Client: The target is ComG operon protein 7 from Piscibacillus halophilus, or possibly one domain of it. Its sequence is: MLIVSTYVLMVWHTENEHLEHIQLNNQQQTIQNLIETSLHEFYYSLDTLDIQYDEQSINFEYETGVATIYYSLNDEHTLKLKVTIQLSEEPNQIFEHHTHWNV

My starting binder is an antibody Fv, numbered sequentially along each chain: VH: QVQLQQWGAGLLKPSETLSLTCAVYGVSSSRYRDYWIRQPPGKGLEWIGEIRRNGRTYYNPSLKSRVTISVDTSKNQFSLKLSSVTAADTAVYYCARLIFDVESGKPHQYIIWGQGTMVTVSS VL: DIQMTQSPSSLSASVGDRVTITCRASQSVFPFLNWYQQKPGKAPKLLIYAISNLASGVPSRFSGSGSGTDFTLTISSLQPEDFATYYCQQITIRTSTFGQGTKLEIK

The predicted pose of the binder on its target:
Amino acid sequence: MLIVSTYVLMVWHTENEHLEHIQLNNQQQTIQNLIETSLHEFYYSLDTLDIQYDEQSINFEYETGVATIYYSLNDEHTLKLKVTIQLSEEPNQIFEHHTHWNV
Amino acid sequence: QVQLQQWGAGLLKPSETLSLTCAVYGVSSSRYRDYWIRQPPGKGLEWIGEIRRNGRTYYNPSLKSRVTISVDTSKNQFSLKLSSVTAADTAVYYCARLIFDVESGKPHQYIIWGQGTMVTVSS
Amino acid sequence: DIQMTQSPSSLSASVGDRVTITCRASQSVFPFLNWYQQKPGKAPKLLIYAISNLASGVPSRFSGSGSGTDFTLTISSLQPEDFATYYCQQITIRTSTFGQGTKLEIK
């Protein structure tokens, strides 16, 4: 029946849109968790690092991905930070987060 | 299981130097910071300063000219000296160790406190 | 230097109430703002670390949130043992500052 085939296609499209939203939400949550955890670990790693005006980097490896933190002094009172995230499931994509911390 | 025990003189005259020591017992994570706080009677908490694993110290700017925090690694102890005390330095002083760990991508923080020392600066 | 303003300074509430305490920093601070509970004659107890992480052994009725300059501690259903003084603590790379405290009293 032509009408049944049209209905099945519409249901299939709706299910795919729902699944895609779930996958994107899970990915965003994973990225956010990696950013927060890596910045927390970086903060305590600063006990052994020198902060310089030239940009430096440090890597943190986790099951869900790799976080690389690029850091440099912007001035005497501000540390400029860039976090890049490479997900284990999507290694071809790099996600960036920018922030700054008071020294 | 980590424990901290602190000691030092609790009664001082103005202009003397406050000296407190904190000993750390038990097996501790290699990621930690040691710090001092104080609390004047009936008032809030005040961060005095800390010492990091690499020996670097950071102090409250309002106290920086009078405070020294040091470590004796052979005894697993850290100490506070506060020079030129006045009545305003009367407080309970606490040592603490902040322990940091990351397990399965999740940070964990613990604070182990000393028992506190009441320090009174007389007139 | 970062100033911390804690609000309110004191609060009266009943068992079962939802309680919210705020801290405002004079400058943006990331990622560390901690919350402590203190009872008279005792050392402070860590409740929340790094803005929103519940410390070990702390009941789930406690939660922390916020970003930038504004941070909150929430107790979803106040219990008798929650009457205490609460402090926030901001942490930069090289300094730390406590808020002035919020005394939570039984109504």

Where does it sit?

Consultant: It covers a target helix bearing His40, Glu41, Tyr43, Tyr44 and Asp47, and reaches the tail around Trp101. Heavy-chain arginines pair with the acids, while loops from both chains cover the aromatic rings. All structures and binding effects here are computed estimates that only experiments could confirm.

Client: What does heavy-chain L98S do in the first step?

Consultant: It is predicted to improve binding and is carried forward. In CDR-H3, Leu98 rests against target Tyr44, whereas serine hydrogen-bonds to it. The pose also shifts, bringing the loop to target Tyr62 and Glu63, so the benefit may come from repositioning as much as from the new bond.

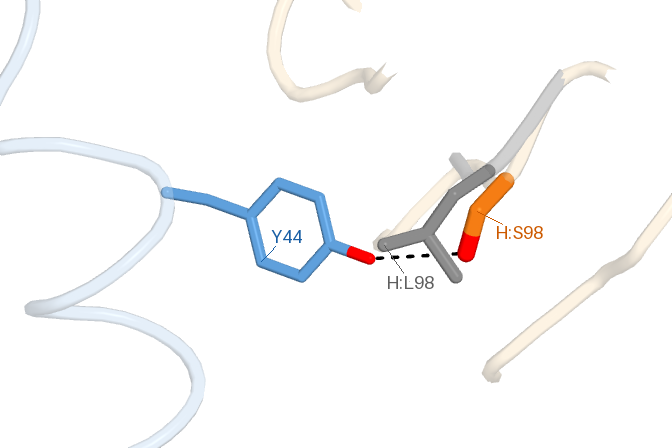
Heavy-chain L98S beside target Tyr44, with the old side chain gray, the new one orange and target residues blue. Each close-up shows one of several predicted models, with close polar atoms joined by dashes; the text counts only contacts that most of the models share.

Client: And heavy-chain P107Y, in the same loop?

Consultant: Predicted binding is about the same, so proline stays. Tyrosine extends the contact from target Thr37 to Glu36 and His40, but hydrogen bonds to target Tyr43, Tyr44 and Glu63 disappear, possibly cancelling the gain.

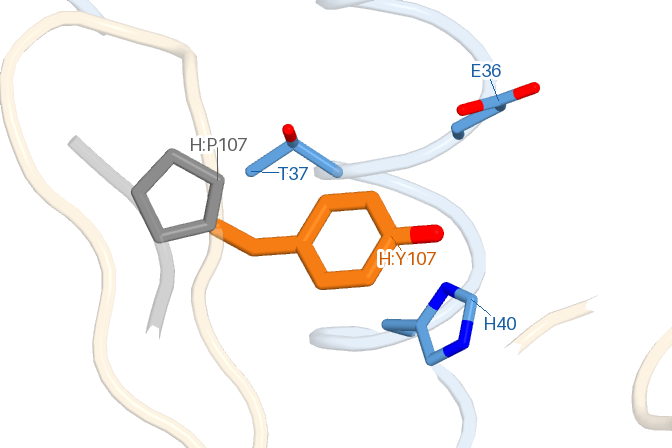
Heavy-chain P107Y with target Glu36, Thr37 and His40.

Client: What about heavy-chain R52N in CDR-H2?

Consultant: The calculation shows no real preference, and arginine remains. Its salt bridge with target Asp47 becomes a neutral hydrogen bond. As the pose shifts, heavy-chain Arg56 pairs with target Asp50, which may compensate.

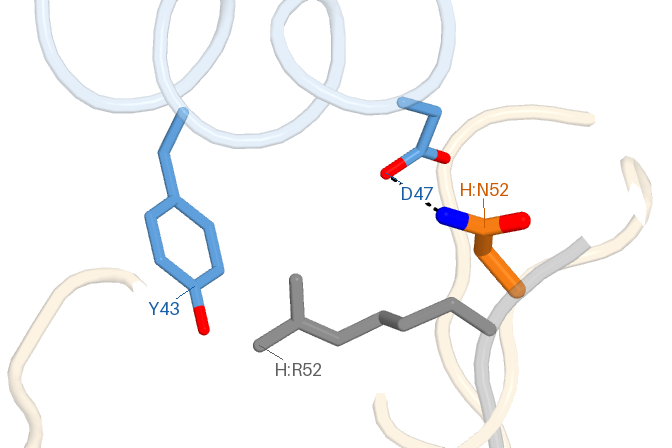
Heavy-chain R52N with target Tyr43 and Asp47.

Client: How does light-chain R94K in CDR-L3 compare?

Consultant: It is expected to bind about equally well and is not kept. Arginine hydrogen-bonds to the backbone of target Val103, while lysine keeps the charge and simply leans on that residue. The bond seems dispensable.

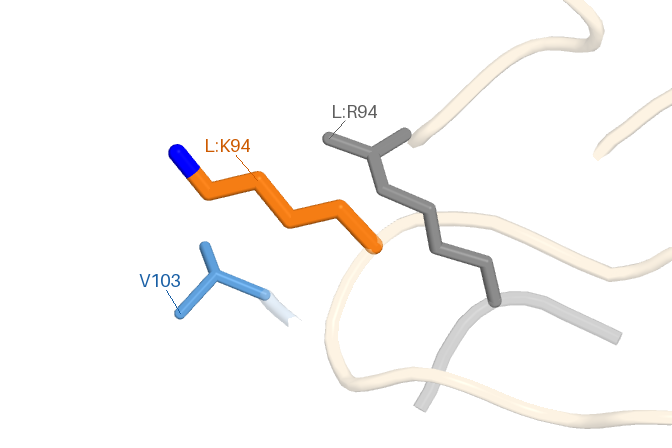
Light-chain R94K beside target Val103.

Client: Suppose the light chain takes F30V and I91D together?

Consultant: The pair is strongly disfavored by the calculation. In CDR-L1, valine gives up most of Phe30's contact with target Trp101. In CDR-L3, Ile91 lies against target Tyr43, whereas aspartate bonds to it through the backbone. Burying a charge beside that ring may be costly, though neither swap is isolated.

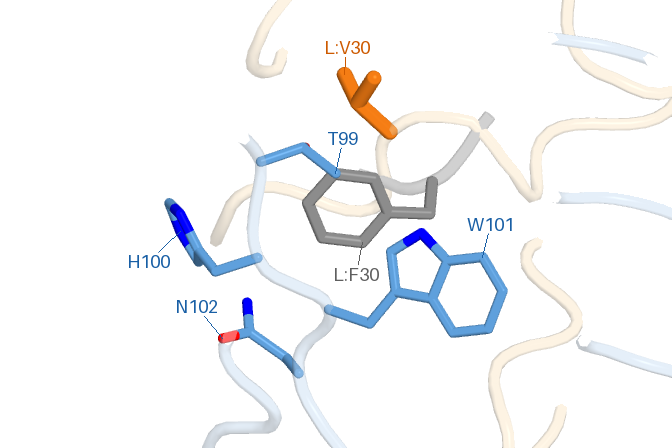
Light-chain F30V with target Thr99, His100, Trp101 and Asn102.

Client: What happens with light-chain F32A and S52Y?

Consultant: Predicted binding hardly changes, and neither is adopted. Phe32 in CDR-L1 contacts target Leu39, His40, Tyr43 and Trp101, while alanine only grazes His40. In CDR-L2, tyrosine replaces a hydrogen bond to target Glu36 with contact along Gln32 and Glu36, perhaps offsetting the lost ring.

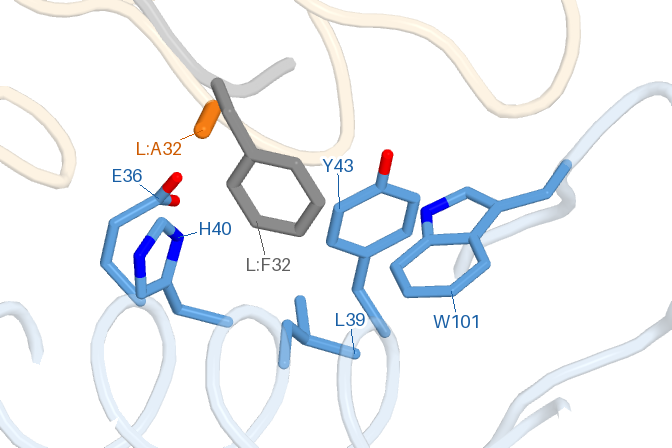
Light-chain F32A with target Glu36, Leu39, His40, Tyr43 and Trp101.

Client: And light-chain Y49R, in the framework?

Consultant: The calculation rates it level with the best design so far, which stands. Tyrosine lies against target His40 and arginine scarcely reaches it, suggesting that this contact contributes little.

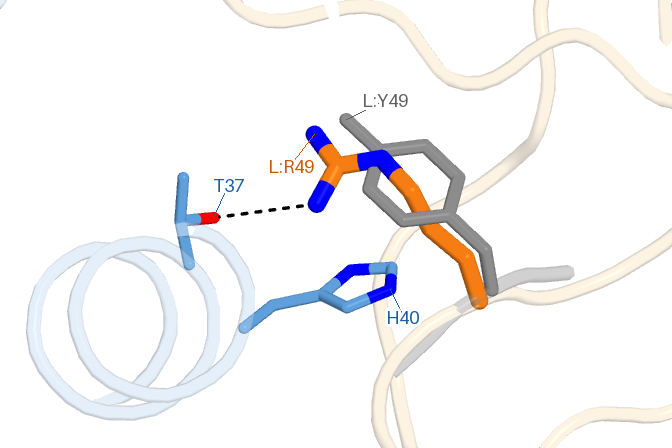
Light-chain Y49R with target Thr37 and His40.

Client: How about heavy-chain S104L with light-chain F32G?

Consultant: This is expected to be a much weaker binder. Ser104 only brushes target Glu63, and leucine finds no lasting partner. Glycine loses all of Phe32's contacts, and the pose moves. Since the design with alanine there holds level, the missing ring is an incomplete explanation; glycine's flexibility or the leucine may contribute.

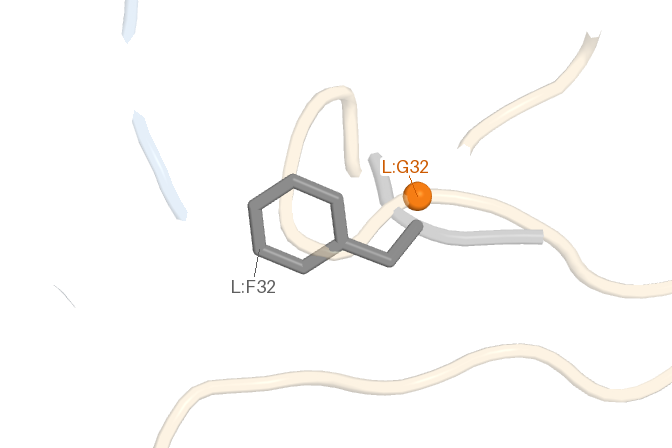
Light-chain F32G, with no target residue close enough to be drawn.

Client: What do heavy-chain R53E and G105K give?

Consultant: Together they are predicted to impair binding. In CDR-H2, glutamate replaces a positive charge with a negative one near target Asp47, though both make little contact. Lysine loses Gly105's backbone bond to target Glu63. Salt bridges to target Glu41 and Asp47 also vanish, so charge repulsion is a plausible contributor.

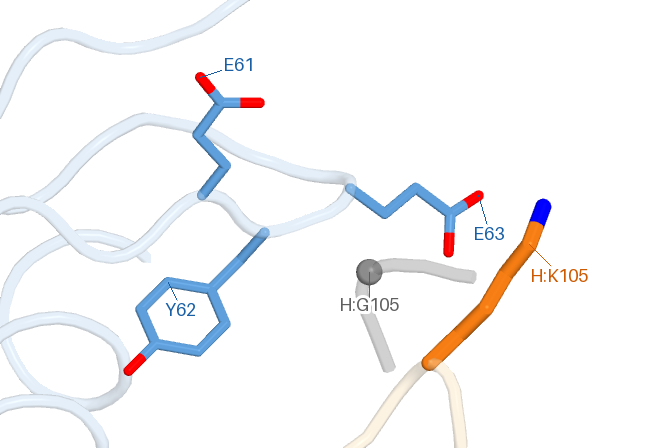
Heavy-chain G105K with target Glu61, Tyr62 and Glu63.

Client: Next, heavy-chain F100K with light-chain I93S?

Consultant: The calculation disfavors them. Lysine keeps Phe100's contacts with target His40, Glu41 and Tyr44, and adds a hydrogen bond to His40. Serine, however, largely withdraws from the target Tyr43, Trp101 and Val103 patch that Ile93 covers. Lost hydrophobic surface at either position could be responsible.

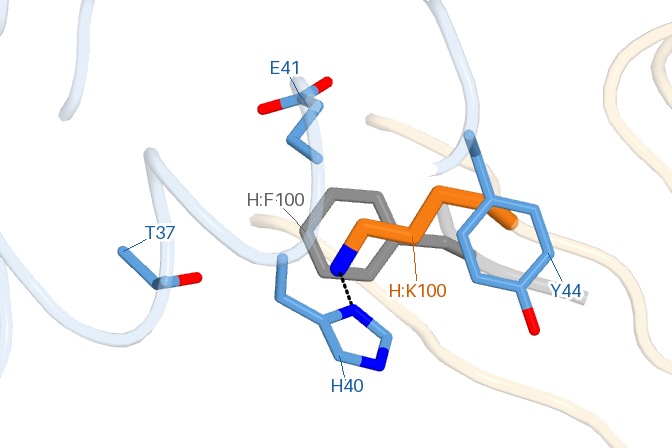
Heavy-chain F100K with target Thr37, His40, Glu41 and Tyr44.

Client: And heavy-chain F100N with light-chain I93L?

Consultant: This too is expected to be a weaker binder. Leucine keeps isoleucine's partners, but asparagine retains only target Tyr44, losing His40 and Glu41. That points toward the loss of heavy-chain Phe100, although leucine's different shape could also matter.

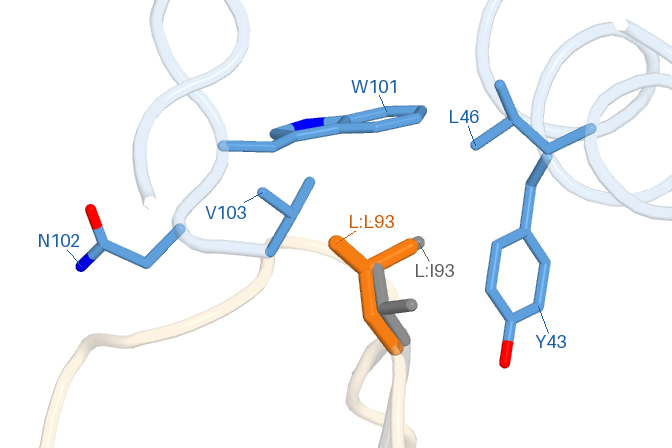
Light-chain I93L with target Tyr43, Leu46, Trp101, Asn102 and Val103.

Client: What about light-chain F32R and Y49H?

Consultant: They are predicted to impair binding. Arginine hydrogen-bonds to target His40 and still meets Tyr43, but gives up Leu39 and Trp101. Histidine makes less contact with His40 than Tyr49 does, and the pose shifts. A charge may fit poorly among these rings, though the swaps cannot be separated.

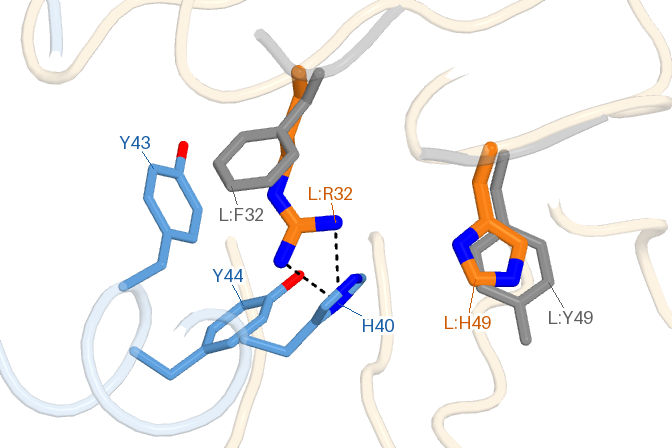
Light-chain F32R and Y49H with target His40, Tyr43 and Tyr44.

Client: How do light-chain P31F and T92L fare?

Consultant: Both together are disfavored by the calculation. Phenylalanine adds target Leu39 and His40 to proline's contact with Trp101, while leucine, like threonine, stays on the fringe of Tyr43. Heavy-chain bonds to target His40 and Glu63 are lost, so the added bulk may disturb the fit elsewhere.

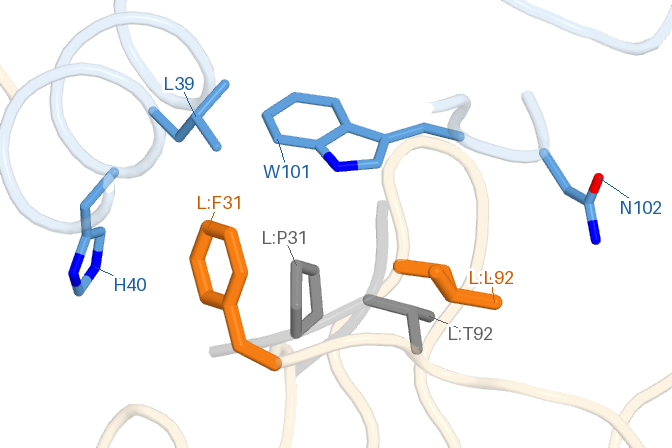
Light-chain P31F and T92L with target Leu39, His40, Trp101 and Asn102.

Client: And heavy-chain R33M with light-chain P31D?

Consultant: No clear change in binding is predicted, so neither is kept. In CDR-H1, methionine still lies against target Tyr43 and Tyr44 but loses arginine's hydrogen bonds and its salt bridge to Asp47. Aspartate adds hydrogen bonds to target Thr99 and Trp101, possibly balancing that loss.

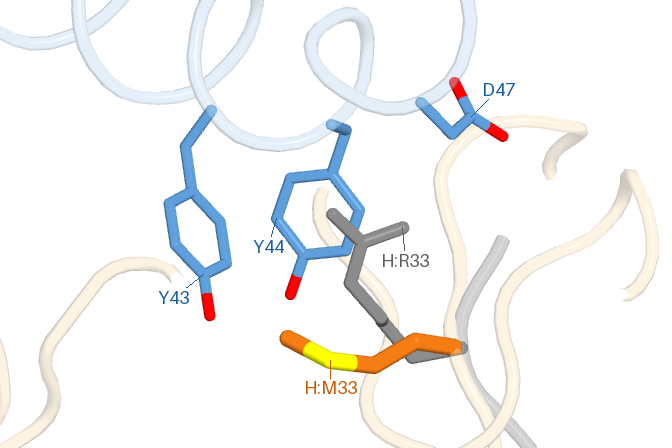
Heavy-chain R33M with target Tyr43, Tyr44 and Asp47.

Client: What follows from heavy-chain E50Y and light-chain S52G?

Consultant: A weaker binder is expected. Heavy-chain position 50 is only just in reach of target Tyr43 with either residue. Glycine removes Ser52's hydrogen bond to target Glu36, and neighboring light-chain Ile51 loses that contact too. A looser hold on Glu36 may contribute, but the tyrosine's role is unclear.

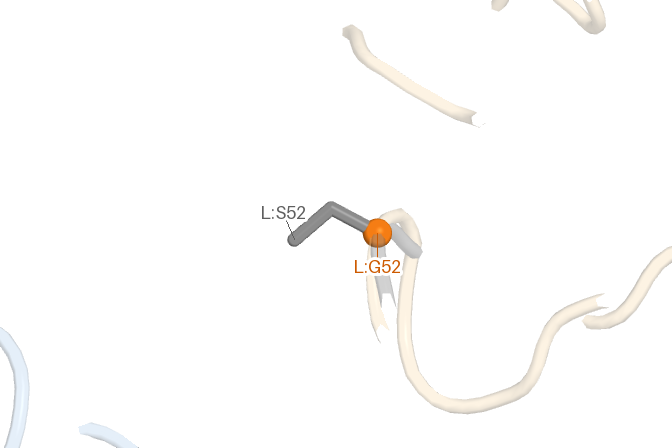
Light-chain S52G, with no target residue close enough to be drawn.

Client: Suppose the light chain takes F30D and N53R?

Consultant: The calculation favors this pair, and both are carried forward. Aspartate keeps Phe30's contact with target Trp101 and adds a hydrogen bond to Asn102. In CDR-L2, Asn53 hardly reaches the helix, whereas the longer arginine forms a salt bridge with target Glu36 and hydrogen bonds to Asn33 and Thr37. Either swap could supply the gain, which comes despite heavy-chain Ser98 losing its bond to target Tyr44.

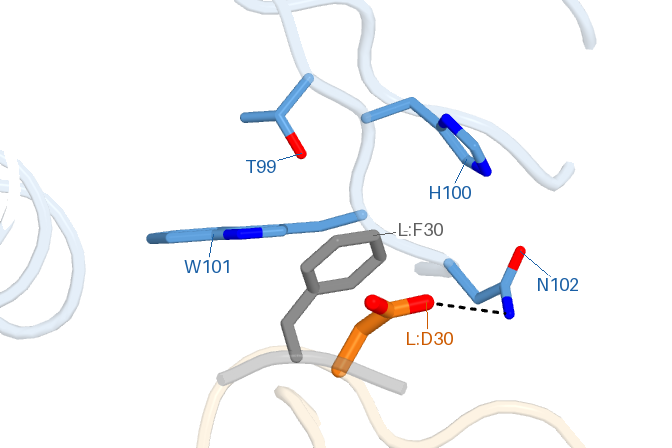
Light-chain F30D with target Thr99, His100, Trp101 and Asn102.

Client: What about heavy-chain Y32V and G105D on that background?

Consultant: They are predicted to improve binding and join the best design so far. Position 32 in CDR-H1 only skims target Tyr44, before and after. Aspartate keeps Gly105's backbone bond to target Asn33 and settles against Tyr62, Glu63 and Thr64, hydrogen-bonding to the backbone of the latter two and the Thr64 side chain. Heavy-chain Ser104 also gains a bond to Glu63. This network plausibly outweighs repulsion between the aspartate and Glu63, though valine may help indirectly.

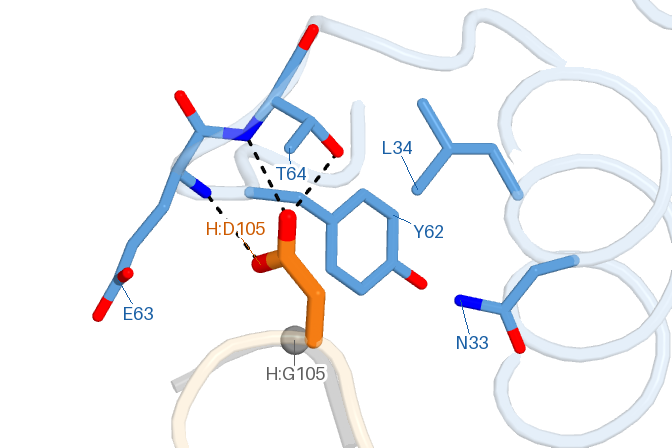
Heavy-chain G105D with target Asn33, Leu34, Tyr62, Glu63 and Thr64.

Client: And light-chain P31F with T92L in this new setting?

Consultant: The pair is again disfavored by the calculation. Phenylalanine leaves target Tyr43 and Trp101 for Glu36, Leu39 and His40, while leucine moves onto the vacated rings. The heavy chain loses a salt bridge to target Asp47 and Ser104's bond to Glu63, again suggesting that bulk here has costs elsewhere.

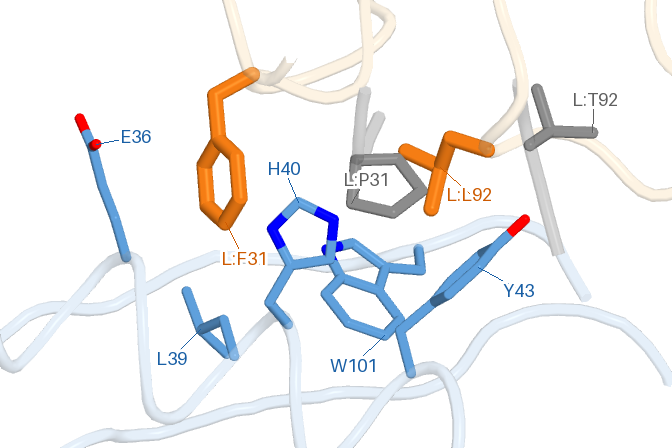
Light-chain P31F and T92L with target Glu36, Leu39, His40, Tyr43 and Trp101.

Client: Which design comes out best overall?

Consultant: The one combining heavy-chain Y32V, L98S and G105D with light-chain F30D and N53R. It is expected to be a much stronger binder than the start, and its interface is confidently predicted. Its sequence is: VH: QVQLQQWGAGLLKPSETLSLTCAVYGVSSSRVRDYWIRQPPGKGLEWIGEIRRNGRTYYNPSLKSRVTISVDTSKNQFSLKLSSVTAADTAVYYCARSIFDVESDKPHQYIIWGQGTMVTVSS VL: DIQMTQSPSSLSASVGDRVTITCRASQSVDPFLNWYQQKPGKAPKLLIYAISRLASGVPSRFSGSGSGTDFTLTISSLQPEDFATYYCQQITIRTSTFGQGTKLEIK

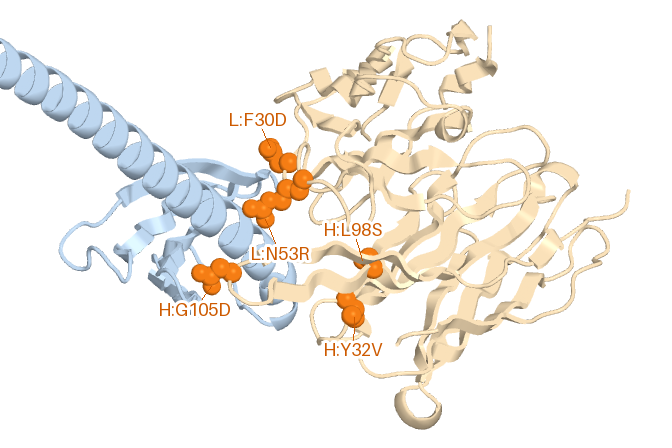
The whole final complex, with the target pale blue, the binder pale orange and side chains that differ from the start as orange spheres.

Client: So what does this target want from a binder?

Consultant: The predictions favor a hydrophobic center with well-matched polar edges. Heavy-chain Phe100 covers target His40, Glu41 and Tyr44, while light-chain Pro31, Phe32 and Ile93 cover the surface from His40 and Tyr43 to Trp101 and Val103. Around them, heavy-chain Arg31 pairs with target Glu41, heavy-chain Arg33 and Arg52 with Asp47, and light-chain Arg53 with Glu36, although some of these bridges appear replaceable.

The favored designs also have a small serine at heavy-chain 98, an aspartate at heavy-chain 105 accepting hydrogen bonds from the target's Glu63–Thr64 loop, and an aspartate at light-chain 30 beside the target's tail.

The predictions argue against charges at light-chain 32 or 91, glycine at light-chain 32 or 52, polar replacements for heavy-chain Phe100 or light-chain Ile93, an acid at heavy-chain 53, and added bulk at both light-chain 31 and 92. Each of these warnings comes from paired swaps, so the blame on any single residue remains an inference.